The target is a bacterial XRE family transcriptional regulator.

Target sequence: MVVDQDLVPLGEAVRRLRKTRGLTQEDLSGLTELHRNHIGGIERGERNITIKTILALAQALEIRPADLLADYSL

Starting minibinder sequence: MSNLSLDEKIKKALEEGLAKGEISPEDLINLIKYGDEAESPKEQNKALKAFSKVAAAFEKRGIDMDDEAYDRLMKILKGSKVVIELAKNQ

All structures and binding outcomes here are computed predictions, not measurements.

What does Q44Y+K49W do to the starting binder? Predicted affinity falls, and both edits are dropped. On binder helix 3, Y44 keeps glutamine's hydrogen bond to the backbone of target I49 and reaches target L7, while W49 extends from target Y72 to S73. These added contacts do not explain the decline.

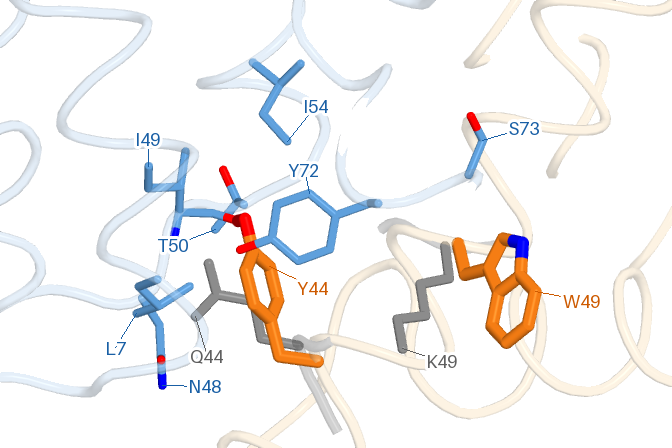
Q44Y+K49W near target L7, I49, Y72 and S73, with old side chains gray, new ones orange and target residues blue. The close-ups each come from a single predicted structure, whose polar contacts are dashed; the text counts only contacts that most of the models share.

How does Q44L+Y70N fare? The modelled interface deteriorates sharply, with no reliable placement of the binder. On binder helix 4, Y70 originally lies against target I51, K52 and L55, a surface that small, polar asparagine probably covers poorly. Leucine also cannot make the side-chain hydrogen bond of binder Q44.

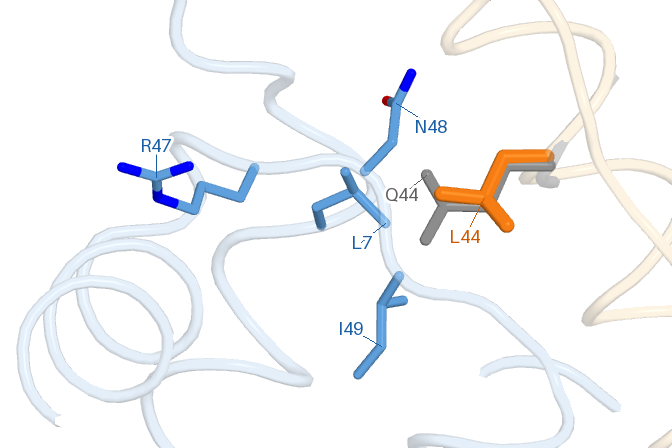
Q44L beside target L7, N48 and I49.

What about Q44F+F51R? This candidate is far less likely to bind, by the model, and its position on the target is uncertain. Binder F51 normally sits among target I51, L55, P65 and L69. Burying a charge there is plausibly costly, though Q44F may contribute.

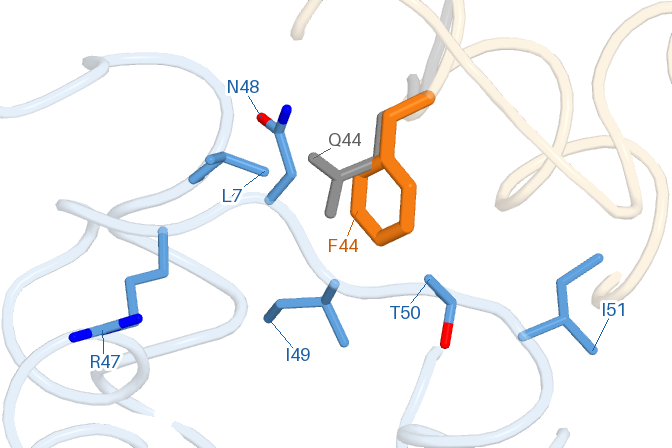
Q44F superimposed on the earlier design's pose, near target N48, I49 and T50.

What follows from Q44L+V82I? Predicted affinity falls. Binder L44 still touches target N48 and I49 but loses the hydrogen bond, while position 82, on helix 5, makes no lasting contact either way. The milder decline than with Q44L+Y70N suggests that Y70N does harm of its own.

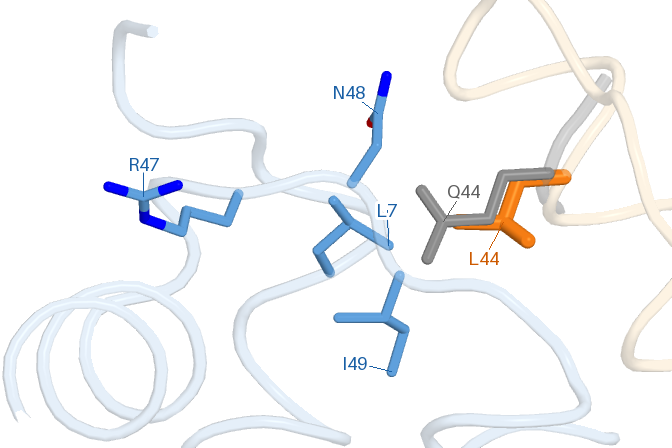
Q44L with target R47, N48 and I49.

How does Q44T+A55M compare? The modelled interface improves, making this the best design so far. Binder T44 touches target L7 and I49 without glutamine's bond, and M55, further along helix 3, reaches target P65 as well as A66. A backbone hydrogen bond also forms between binder G35 and target I51. Better nonpolar packing may be responsible, but neither edit is tested alone.

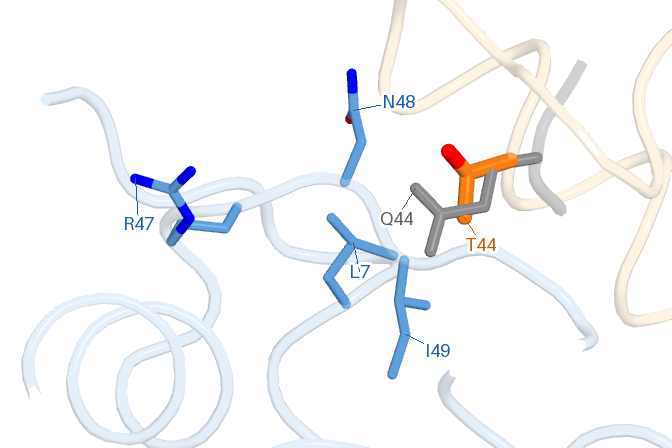
Q44T near target L7, N48 and I49.

With those edits kept, what does E39M+N45R+Y70Q do? Predicted affinity falls steeply. Binder loop residue M39 gains contact with target I51, R45 forms a salt bridge with target D6, and Q70 hydrogen-bonds to target K52. Losing the binder's aromatic ring at 70 and its G35 backbone bond may outweigh these gains.

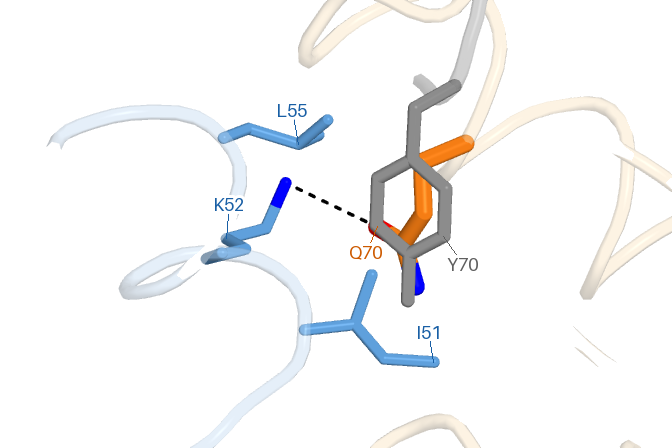
Y70Q beside target I51, K52 and L55.

Where does E15D+A47M lead? Predicted affinity rises, and both edits join the best design so far. On binder helix 3, A47 only grazes target I51, whereas methionine rests against both T50 and I51. Binder position 15, on helix 1, has no stable target contact, so the longer side chain at 47 is the likelier cause.

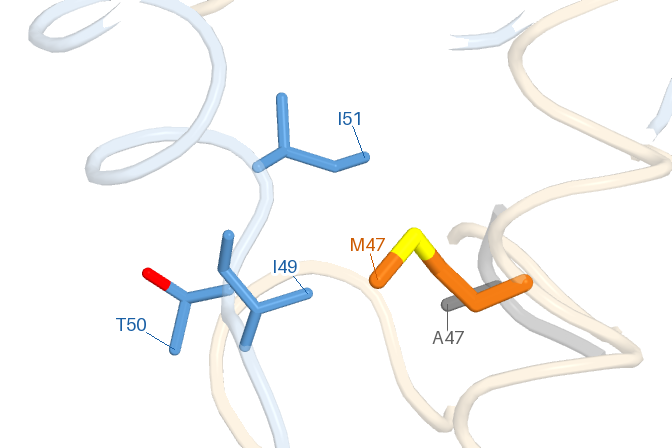
A47M next to target I49, T50 and I51.

What happens with A38H+Y70I? The modelled interface deteriorates badly. Binder loop position 38 only brushes target N48 before and after. Binder I70 touches target L55 and P65 but leaves I51 and K52, and binder D71 loses its salt bridge to target K52. Hydrophobicity alone seems unable to replace tyrosine's shape and reach.

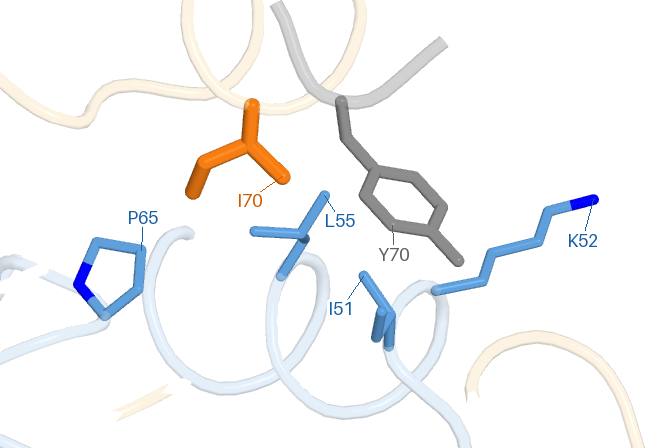
Y70I among target I51, K52, L55 and P65.

How does the binder respond to D36A+T44I? It is much less likely to bind, by the model. Binder loop position 36 stays at the fringe of target T50. In the best design so far, T44 hydrogen-bonds to target N48, which isoleucine can only lean against. That loss, with binder L48 and S52 leaving target L69, may explain the result.

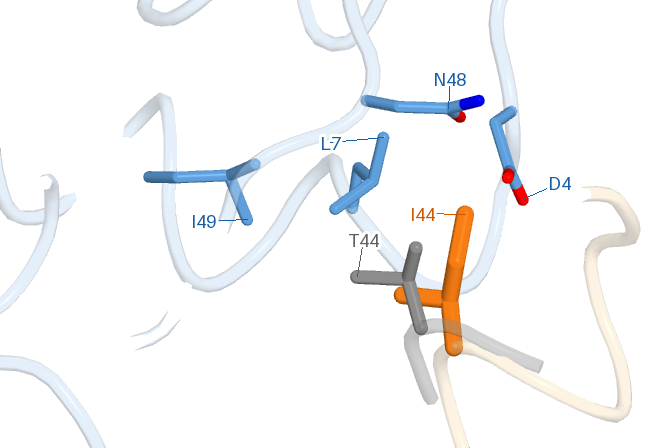
T44I near target D4, L7, N48 and I49.

What is the effect of K42N+K49N? A large fall in predicted affinity follows. On binder helix 3, position 42 loses its faint contact with target D6, and position 49 trades packing against target Y72 for a bond to its backbone. Removing two positive charges, one near an aspartate, may hurt, as may thinner packing elsewhere along the helix.

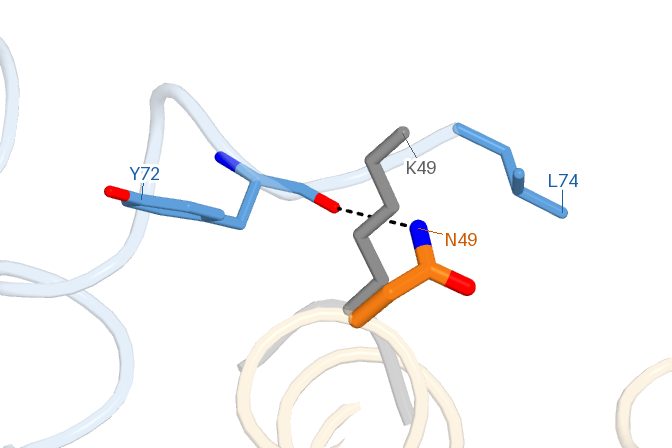
K49N beside target Y72 and L74.

What does L48F+F51E bring? The modelled interface deteriorates severely, leaving no dependable binding arrangement. Beforehand, binder L48 contacts target L10, L69 and Y72, while F51 contacts target I51, L55 and L69. Both candidates with a charge at binder position 51 fare badly, suggesting that it needs a nonpolar residue, although each carries a second edit.

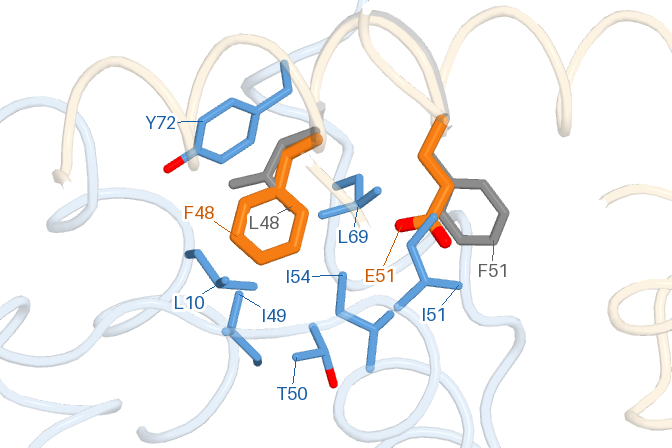
L48F+F51E superimposed on the earlier design's pose, near target L10, I51, L69 and Y72.

How about E37Q+E39L? Predicted affinity falls. In the binder loop, position 37 loses a glancing contact with target T50, and position 39 still only skims target N48. Two negative charges disappear, but the contacts offer no clear explanation.

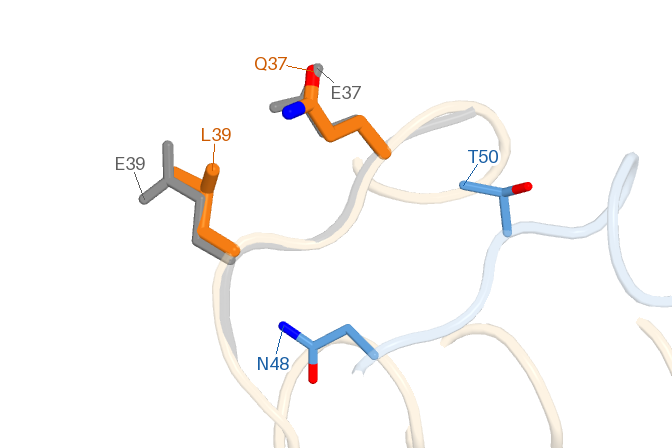
E37Q+E39L near target N48 and T50.

What comes of M1P+L48Y+I84L? The modelled interface improves, and all three edits are carried forward. Binder Y48 keeps leucine's contacts with target L10, L69 and Y72, adds I54, and hydrogen-bonds to the backbone of target I49. Tyrosine seems to suit a hydrophobic pocket with a polar backbone group at its edge. Binder positions 1 and 84 make no persistent target contact, so L48Y probably matters most.

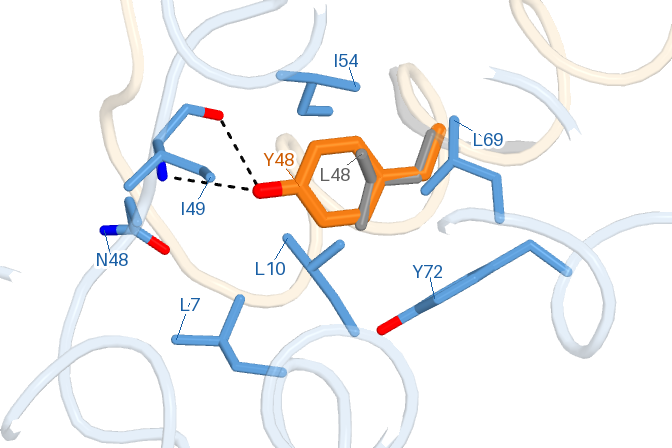
L48Y among target L10, I49, I54, L69 and Y72.

How does A38F+Y48F perform? This candidate is far less likely to bind, by the model. Binder F48 retains the hydrophobic contacts but lacks the hydroxyl that bonds to target I49. Bulky F38 barely meets target N48 and T50, and binder G35 and T44 lose their hydrogen bonds. Both the missing hydroxyl and a disturbed loop could contribute.

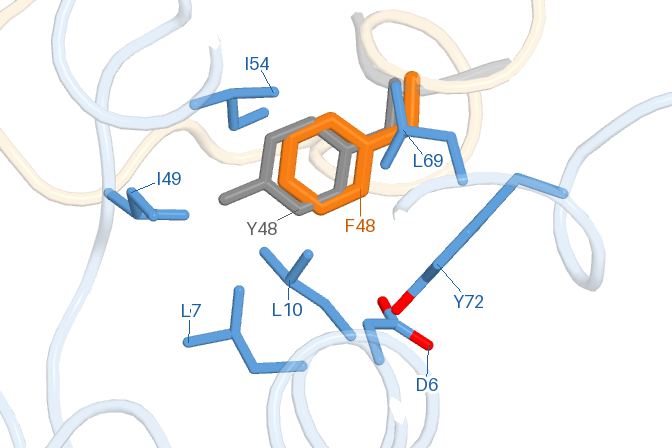
Y48F surrounded by target L7, L10, I49, I54 and Y72.

What does P41Y+S52I+M55W change? Predicted affinity falls sharply. Along binder helix 3, Y41 adds contact with target N48, I52 gives up serine's bond to the backbone of target L69, and W55 leaves target P65 and L69 while gaining R64. The three larger side chains may fit less well, though their effects cannot be separated.

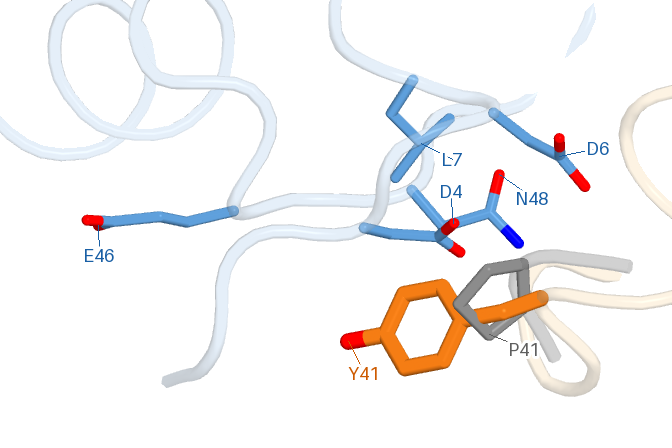
P41Y near target D4, L7 and N48.

What results from Y48I+K49Y? The modelled interface deteriorates. Binder I48 keeps target L69 and Y72 but loses L10, I54 and the bond to I49. Binder Y49 lies against target Y72 as lysine does, so a less completely filled pocket at binder position 48 is the likelier explanation.

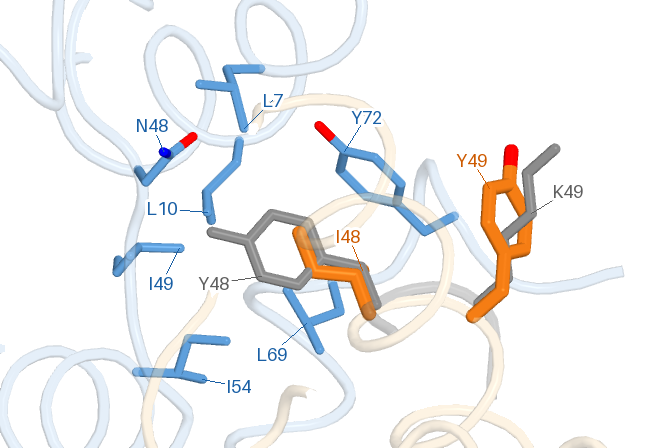
Y48I+K49Y with target L10, I49, I54, L69 and Y72.

How does M47A+Y48L+M55A turn out? Predicted affinity falls a long way. With these starting residues restored, binder A47 scarcely reaches target I51, L48 loses the bond to target I49 and contact with L10 and L69, and A55 retains only target A66. This supports the joint value of the three larger side chains without ranking them.

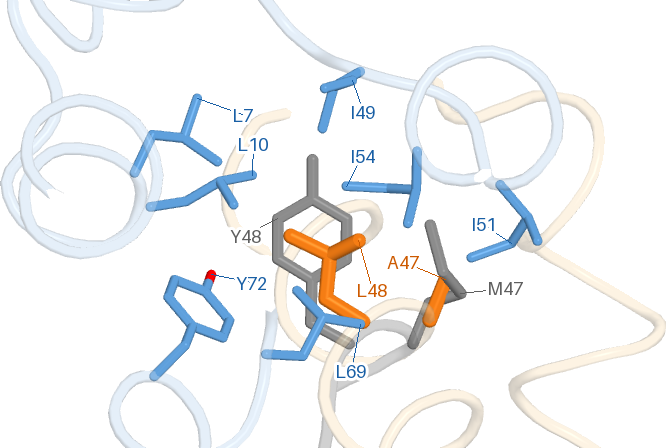
M47A+Y48L near target L10, I49, I51, I54 and L69.

The best design overall carries M1P+E15D+Q44T+A47M+L48Y+A55M+I84L, and its predicted affinity is far above that of the starting binder.

Final sequence: PSNLSLDEKIKKALDEGLAKGEISPEDLINLIKYGDEAESPKETNKMYKAFSKVMAAFEKRGIDMDDEAYDRLMKILKGSKVVLELAKNQ

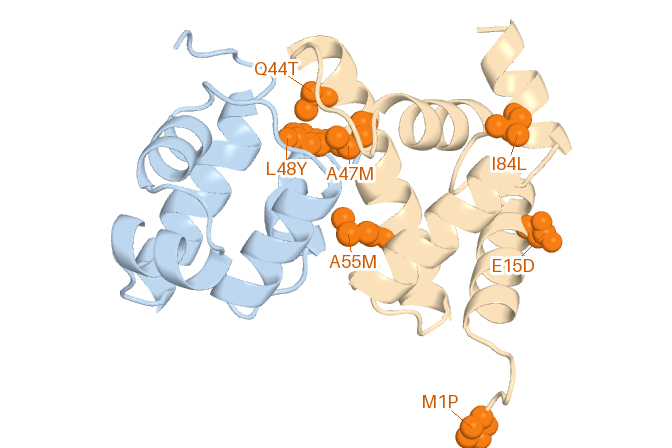
The whole final complex, with the target pale blue, the binder pale orange and side chains that differ from the start as orange spheres.

The predictions favor a binder whose helix 3 covers the target's hydrophobic surface with well-fitted side chains. At the center, they favor tyrosine at 48, packing among target L10, I54, L69 and Y72 while bonding to the I49 backbone, and phenylalanine at 51 against target I51, L55 and L69. Flexible methionines at binder positions 47 and 55 extend the coverage over target I51, P65 and A66.

Around this core, the favored design has small hydrogen-bonding residues, T44 and S52, along with K49 against target Y72 and a loop that lets G35 bond to the target backbone. On helix 4 it keeps aromatic Y70, with acidic D67 and D71 pairing with target K52, while binder E59 pairs with target R64.

Although the evidence comes from combined edits, the predictions argue against charging binder position 51, replacing Y48 or Y70, shrinking the methionines, or adding bulk around the rim merely to gain contacts.